Interviewer: What surface does this nanobody cover on its target, a HicB family antitoxin?

Designer: It covers a helix that mixes acidic and hydrophobic side chains, the neighboring strands, and a helical stretch near the C terminus.

Interviewer: The target sequence is: MRYVYPAVFTPEENGQFTVNFPDLESCYTCGDDLVDALYMAEDVLAMTLVSYENNSTPIPTPSKKLSLEDGEFQNFIVCDTDSYRKQNIFIH

The starting nanobody is: QVQLVESGGGVVQPGRSLRLSCAASGFIISFNTMGWYRQAPGKQRELVARIYSGTSIINYADSVKGRFTISRDNSKNTMYLQMNSLKPEDTAVYYCAARPVQWPRKLSDYWGQGTQVTVSS

Folding the sequences together gives this model.
Amino acid sequence: MRYVYPAVFTPEENGQFTVNFPDLESCYTCGDDLVDALYMAEDVLAMTLVSYENNSTPIPTPSKKLSLEDGEFQNFIVCDTDSYRKQNIFIH
Amino acid sequence: QVQLVESGGGVVQPGRSLRLSCAASGFIISFNTMGWYRQAPGKQRELVARIYSGTSIINYADSVKGRFTISRDNSKNTMYLQMNSLKPEDTAVYYCAARPVQWPRKLSDYWGQGTQVTVSS
């Protein structure tokens, strides 16, 4: 199934980014730069939503606009849990 | 107990090939961003190739594109680096690394002990 969720990106002093999905429980990661953080964000989103599907956890409605602090920005992240399952056969 | 064990290093002539293996235990490689890094004497450790967990997107360092191929066998919990057309500049200790997808820590990567690759005539 395809999903789109907004994520908060927080730039760090060393050029890294932390990524958080406020709509999803414990869904966060980081990357060494923005490109790496975008790939990590897609992975953690897919992994989290596969867990929700497997456990029949209610899927939260994605927010349209997040509350942001100074220096933060929002980006929408797309994933496909069917594609994720095919590449990660042990998840089901 | 998380463990990464590299193998397949050695001494080879320029133009030859080597295949490195990274056997993982104590975690599942498909839940981690996996990578190969190398460090030559007197140089900083550099990324060679990275494969992302769920998307299987692969990034290569420009210096190895077209010559090196990263792959994984999830059924064996093992990652590989096929190194073709080896050059003296590829001489280094090669390390595999695992980065957990969810909330990588400040000490986030698990590292193997490294395997020496020496390319000389």
């Amino acid at each position: 199934m395809r999903y789109v969720y907004p994520a908060v990106f927080t730039p760090e002093e060393n050029g890294q980014f932390t990524v958080n999905f406020p709509d999803l429980e414990s869904c966060y990661t980081c990357g060494d730069d923005l490109v790496d953080a975008l790939y990590m964000a897609e992975d953690v989103l897919a992994m989290t939503l596969v867990s929700y599907e497997n456990n029949s956890t209610p899927i939260p409605t994605p927010s349209k606009k997040l509350s942001l602090e100074d220096g933060e920005f929002q980006n929408f992240i797309v994933c496909d849990t069917d594609s994720y399952r095919k590449q990660n056969i042990f998840i089901h | 107990q998380v463990q990464l064990v590299e193998s397949g290093g050695g001494v080879v002539q320029p133009g030859r090939s080597l295949r490195l293996s990274c056997a993982a235990s104590g975690f599942i490689i498909s839940f981690n961003t996996m990578g190969w890094y190398r460090q030559a004497p007197g140089k900083q450790r550099e990324l060679v190739a990275r494969i992302y967990s769920g998307t299987s997107i692969i990034n290569y360092a420009d210096s190895v594109k077209g010559r090196f191929t990263i792959s994984r066998d999830n059924s064996k919990n093992t990652m590989y680096l096929q190194m073709n057309s080896l050059k003296p500049e590829d001489t280094a200790v090669y390390y595999c690394a695992a980065r957990p997808v969810q909330w990588p820590r400040k000490l986030s990567d698990y590292w193997g002990q490294g395997t020496q690759v020496t390319v000389s005539s």

Designer: Numbering runs sequentially along each chain, not by an antibody scheme, and every replacement is in the binder. All structures and changes in binding here are predictions, not measurements.

Interviewer: In CDR3, Trp103 only grazes target Tyr28 and Thr29. What is your best estimate: does W103V strengthen, weaken or preserve binding?

Designer: Strengthens, by this estimate, so this becomes the baseline. Val103 rests against target Thr29 and Cys30, and binder Gln102 gains contact with target Tyr28. Removing the bulky ring probably lets the loop settle against the strand.

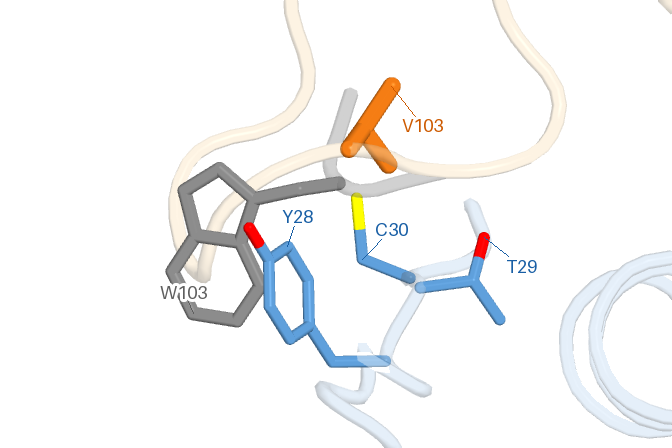
W103V beside target Tyr28, Thr29 and Cys30, with the old side chain gray, the new one orange and target residues blue. Here and below, any dashes link polar atoms that lie close in one sampled model; some don't hold up in repeat predictions, and the text doesn't count them.

Interviewer: Consider R50H with Y52K, in CDR2. Arg50 forms salt bridges with target Asp32 and Asp36, while Tyr52 hydrogen-bonds to target Asp36 and lies against Tyr39 and Met40. Does the pair raise, lower or preserve binding?

Designer: Lowers it sharply, in the prediction. No reliable pose emerges, so the new contacts are unknown. Disrupting both partners of target Asp36 is a plausible cause, though the effects cannot be separated.

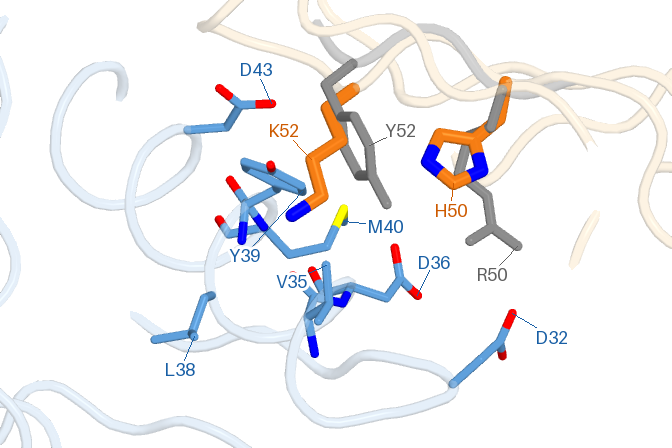
R50H and Y52K laid onto the baseline pose, near target Asp32, Asp36, Tyr39 and Met40.

Interviewer: Should I prioritize Y52L, which changes only that tyrosine, when choosing binders to make?

Designer: No, predicted binding falls steeply. Leu52 keeps only target Tyr39, and despite gains elsewhere, binder Thr33 loses target Met40 and CDR3 loses contacts with target Cys30. The site seems to need both the ring's broad packing and the hydroxyl's hydrogen bond.

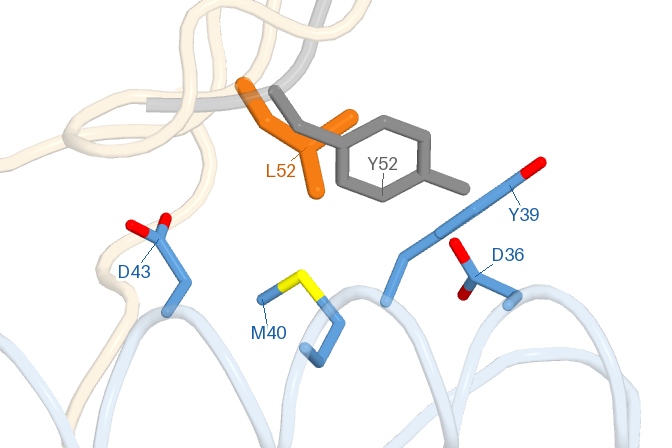
Y52L with target Asp36, Tyr39, Met40 and Asp43.

Interviewer: Binder Val103 sits against target Thr29 and Cys30. Would you expect V103I to strengthen, weaken or preserve binding?

Designer: Preserve it, by this estimate. Isoleucine touches the same residues, so its extra carbon apparently adds little. The baseline keeps valine.

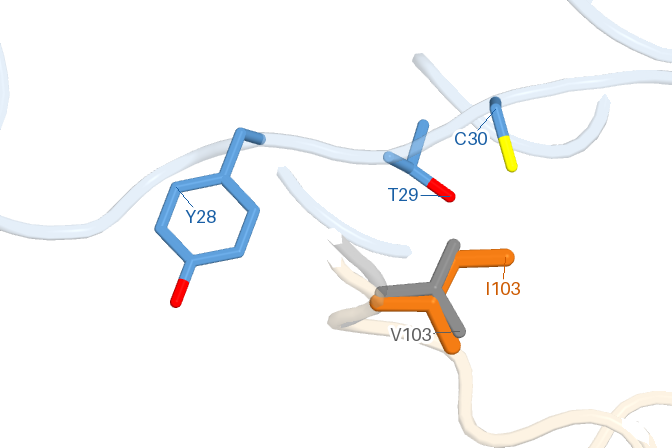
V103I with target Tyr28, Thr29 and Cys30.

Interviewer: Consider S53A with S56G, in CDR2. Ser53 has a backbone hydrogen bond to target Asp43, and Ser56 hydrogen-bonds to target Gln87. What happens to binding?

Designer: It is predicted to hold, and neither replacement is kept. Ala53 retains the backbone bond, which needs no hydroxyl. Gly56 makes no lasting contact, suggesting that the bond to target Gln87 is dispensable.

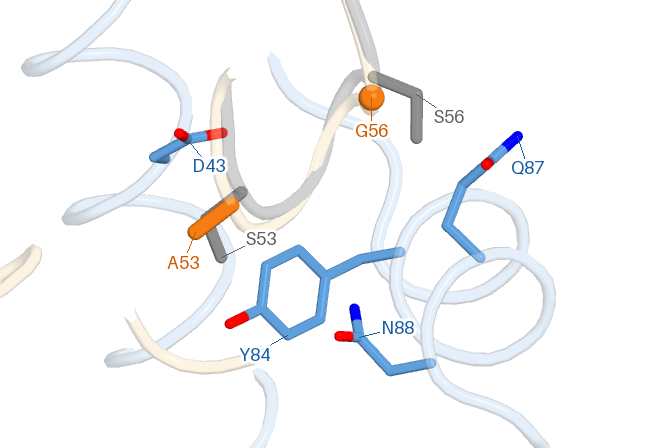
S53A and S56G with target Asp43, Tyr84, Gln87 and Asn88.

Interviewer: In CDR3, Gln102 hydrogen-bonds to the backbone of target Ser26 and touches Tyr28 and Val44. Should I prioritize Q102A combined with S53A?

Designer: No, computed binding falls. Ala53 keeps its backbone bond, but Ala102 hardly reaches target Tyr28 and Val44. Binder Pro104 gains target Tyr28, while binder Val103 loses Cys30. Since S53A is tolerated in the previous variant, shortening the glutamine is the likelier cause.

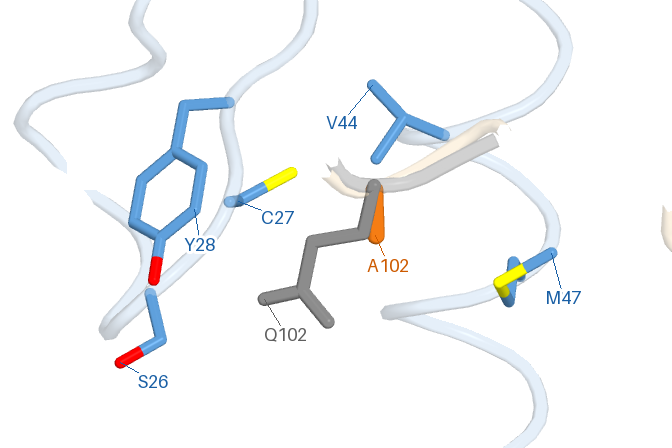
Q102A with target Ser26, Tyr28 and Val44.

Interviewer: In CDR2, Thr55 touches target Glu42 and has a backbone bond to Asp43. In CDR3, Lys106 just brushes target Cys30. What is your estimate for T55H with K106P?

Designer: Stronger predicted binding, and both join the baseline. His55 only skims target Gln87, while Pro106 lies against target Gln16. Binder Ser30, Ser53 and Pro104 gain contacts with target Asn88, Tyr84 and Tyr28, respectively. Proline may stiffen CDR3 in a useful shape, but neither replacement can take the credit alone.

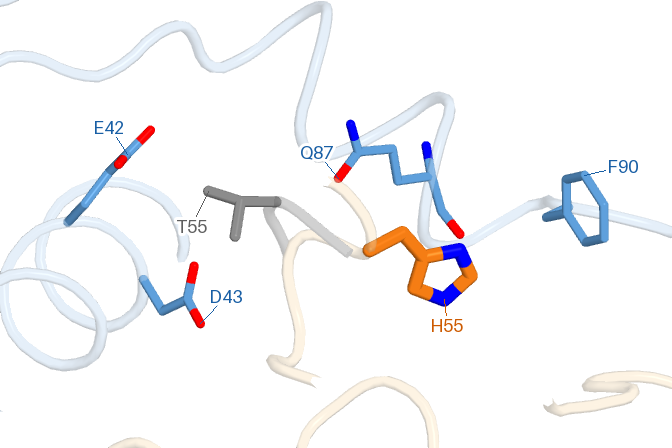
T55H with target Glu42, Asp43, Gln87 and Phe90.

Interviewer: Consider I28T in CDR1, where Ile28 has no consistent contact with the target. Does it raise, lower or preserve binding?

Designer: Preserves it, as modelled, and the baseline stands. Thr28 finds no partner either, which may explain the tolerance, although binder Ser30 stops leaning on target Asn88.

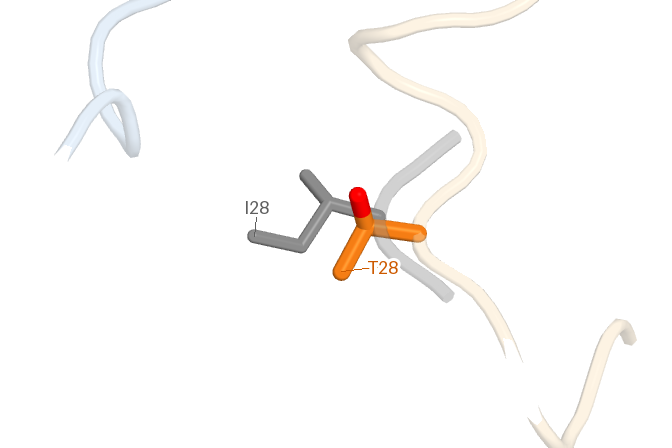
I28T, with no target residue close enough to be drawn.

Interviewer: Binder Ser53 now hydrogen-bonds to target Tyr84 as well as Asp43, and Leu107 in CDR3 has no stable partner. Should I prioritize S53A with L107G?

Designer: Yes, predicted binding rises, and both are carried forward. Ala53 keeps the backbone bond to target Asp43 but loses Tyr84, Gly107 has no regular contact, and binder Ser30 loses packing against target Asn88. These contacts do not explain the gain. Glycine might ease the shape of CDR3, but its effect is not isolated.

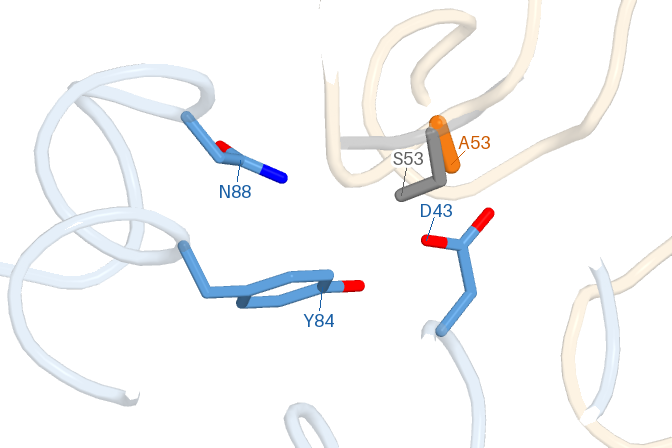
S53A with target Asp43, Tyr84 and Asn88.

Interviewer: In CDR2, Gly54 bonds through its backbone to target Asp43, and in CDR3, Pro104 rests on target Tyr28. Would you estimate that G54K with P104S strengthens, weakens or preserves binding?

Designer: Weakens it greatly, by this estimate. Lys54 keeps the backbone bond, touches target Tyr84 and forms a salt bridge with Glu42, while Ser104 still meets target Tyr28. However, binder His55 loses the hydrogen bond it makes to target Asp43 in the current baseline. Glycine and proline may each support a loop shape worth more than the added contacts.

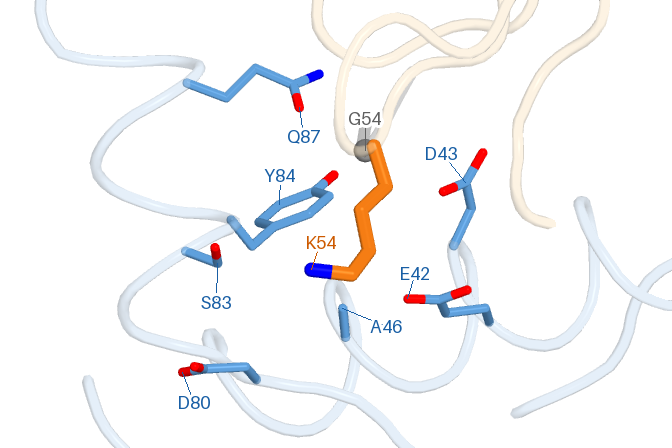
G54K with target Glu42, Asp43 and Tyr84.

Interviewer: Consider Q102F with P106E. Binder Gln102 still engages target Ser26, Tyr28 and Val44, and binder Pro106 lies against target Gln16 and Cys30. Which way does binding go?

Designer: Far down, in the prediction. Phe102 touches target Val44 and Met47 but gives up Ser26 and Tyr28. Glu106 keeps target Gln16 and hydrogen-bonds to Asn14 but loses Cys30. The bond from binder His55 to target Asp43 also disappears. Lost hydrogen bonds and a looser loop could both contribute.

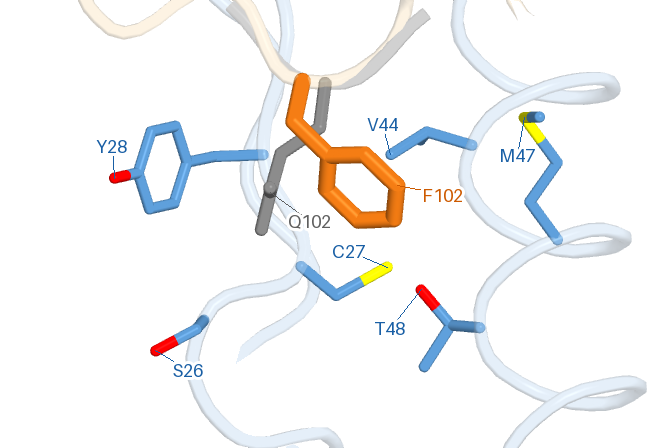
Q102F with target Ser26, Tyr28, Val44 and Met47.

Interviewer: In CDR1, Phe31 contacts target Asn88 and Ile91, and binder Gly54 has its backbone bond to target Asp43. Should I prioritize F31V with G54E?

Designer: No, binding is expected to fall. Val31 reaches only target Asn88. Glu54 loses the backbone bond and brings a negative charge close to target Asp43, which also loses its bond to binder His55. Repulsion is a reasonable explanation, though reduced packing may share the blame.

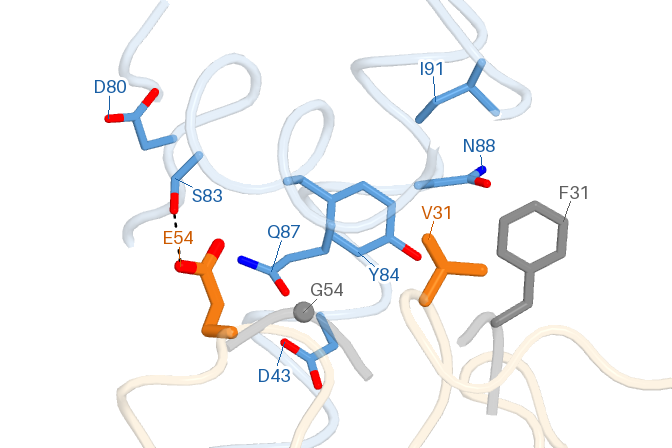
F31V and G54E with target Asp43, Asn88 and Ile91.

Interviewer: In CDR3, Pro100 makes glancing contact with target Met40, and Pro106 covers target Gln16 and Cys30. What is your best estimate for P100Q with P106L?

Designer: Weaker binding, by this estimate. Gln100 still scarcely meets target Met40, while Leu106 keeps the old contacts and adds target Gly31 and Asp32. The contacts alone do not account for the decline, which may reflect losing the prolines' backbone restraint.

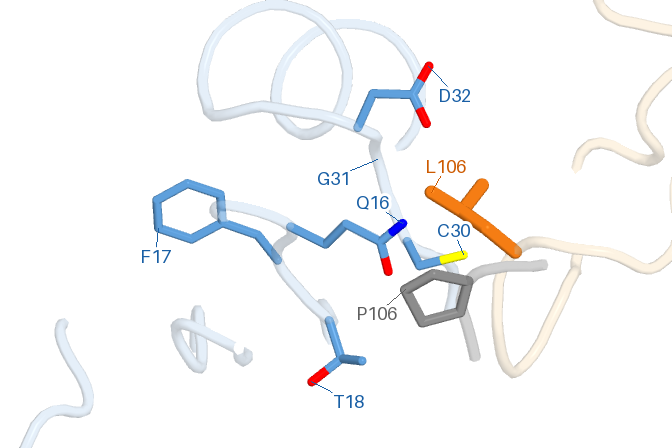
P106L with target Gln16, Cys30, Gly31 and Asp32.

Interviewer: Consider S56G with V103S. Binder Ser56 now only brushes target Gln87, and binder Val103 sits on target Thr29. Do they raise, lower or preserve binding?

Designer: Preserve it, as computed, so the baseline stays. Gly56 has no persistent contact, and Ser103 only grazes the target strand. Binder His55 gains hydrogen bonds with target Tyr39 and Asp43, while binder Gln102 loses target Val44. This suggests that avoiding bulk at position 103 matters more than hydrophobic packing.

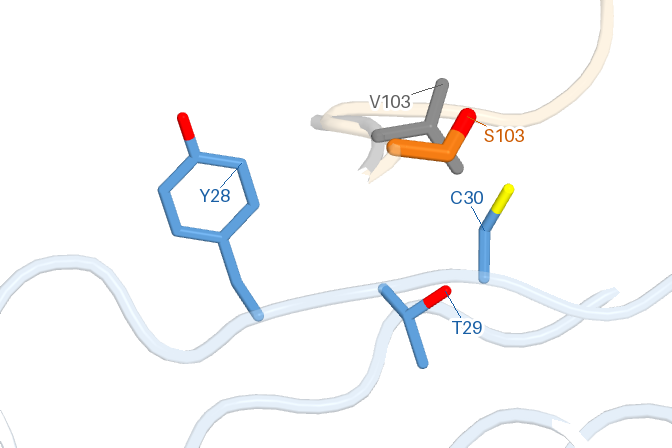
V103S with target Tyr28, Thr29 and Cys30.

Interviewer: Should I prioritize Q102W alone, replacing the glutamine that engages target Ser26, Tyr28 and Val44?

Designer: No, modelled binding falls. Trp102 lies against target Val44, Met47 and Thr48 and hydrogen-bonds to Thr48, but loses Ser26 and Tyr28. Alanine, phenylalanine and tryptophan all lack the bond to the target's Ser26 backbone, so glutamine's reach and amide probably matter more than size.

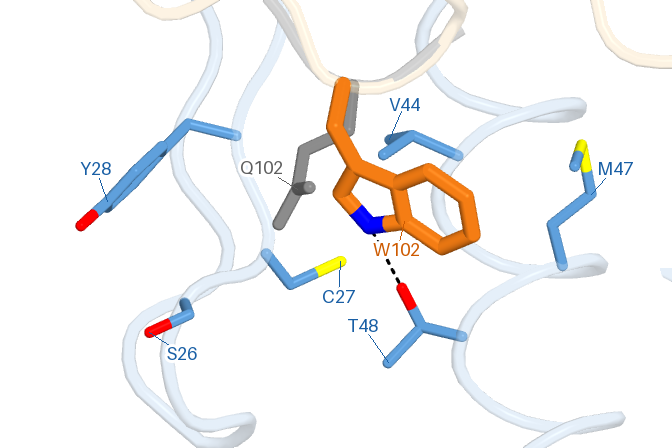
Q102W with target Ser26, Tyr28, Val44, Met47 and Thr48.

Interviewer: Binder Phe31 rests against target Asn88 and Ile91. Would you expect F31L to strengthen, weaken or preserve binding?

Designer: Preserve it, by this estimate. Leu31 keeps both contacts, so an aromatic ring seems unnecessary here. The baseline retains phenylalanine.

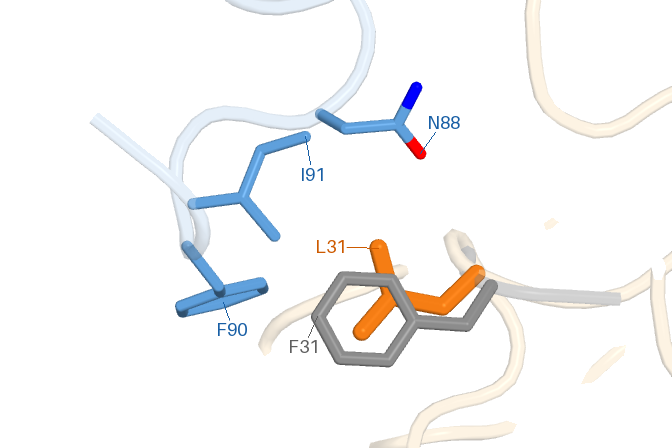
F31L with target Asn88, Phe90 and Ile91.

Interviewer: Which design comes out best overall?

Designer: The one carrying S53A, T55H, W103V, K106P and L107G. Its predicted binding is far better than the starting nanobody's, and its interface is modelled with confidence.

Its sequence is: QVQLVESGGGVVQPGRSLRLSCAASGFIISFNTMGWYRQAPGKQRELVARIYAGHSIINYADSVKGRFTISRDNSKNTMYLQMNSLKPEDTAVYYCAARPVQVPRPGSDYWGQGTQVTVSS

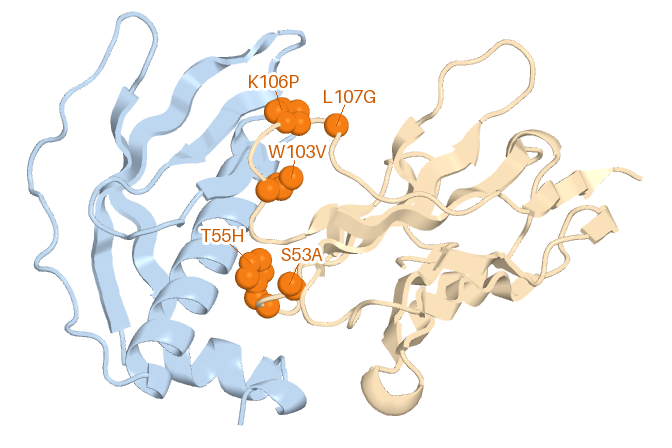
The final complex, with the target pale blue, the binder pale orange and side chains that differ from the start as orange spheres.

Interviewer: What does this target want from a binder?

Designer: The predictions favor a binder that meets both the charge and the hydrophobic face of the acidic helix. Binder Arg50 and Arg99 pair with target Asp32 and Asp36, and binder Val101 covers target Val44 and Met47, although no variant isolates those roles. The evidence is firmest for binder Tyr52, whose hydroxyl bonds to target Asp36 while its ring covers Tyr39 and Met40, and for binder Gln102, whose amide reaches the backbone of target Ser26.

Around target Asp43, the favored design offers backbone hydrogen bonds from small residues at binder positions 53 and 54, and another bond from His55. In CDR3, it has a modest side chain at 103, prolines at 100, 104 and 106, and glycine at 107, though support for the prolines and glycine comes from paired replacements. Binder position 31 accepts phenylalanine or leucine, and positions 28 and 56 appear tolerant.

The predictions argue against tryptophan at 102 or 103 and, less directly, against a charged side chain at 54. They also caution against trading an established hydrogen bond or a loop-shaping residue for a larger side chain just because it touches more of the target.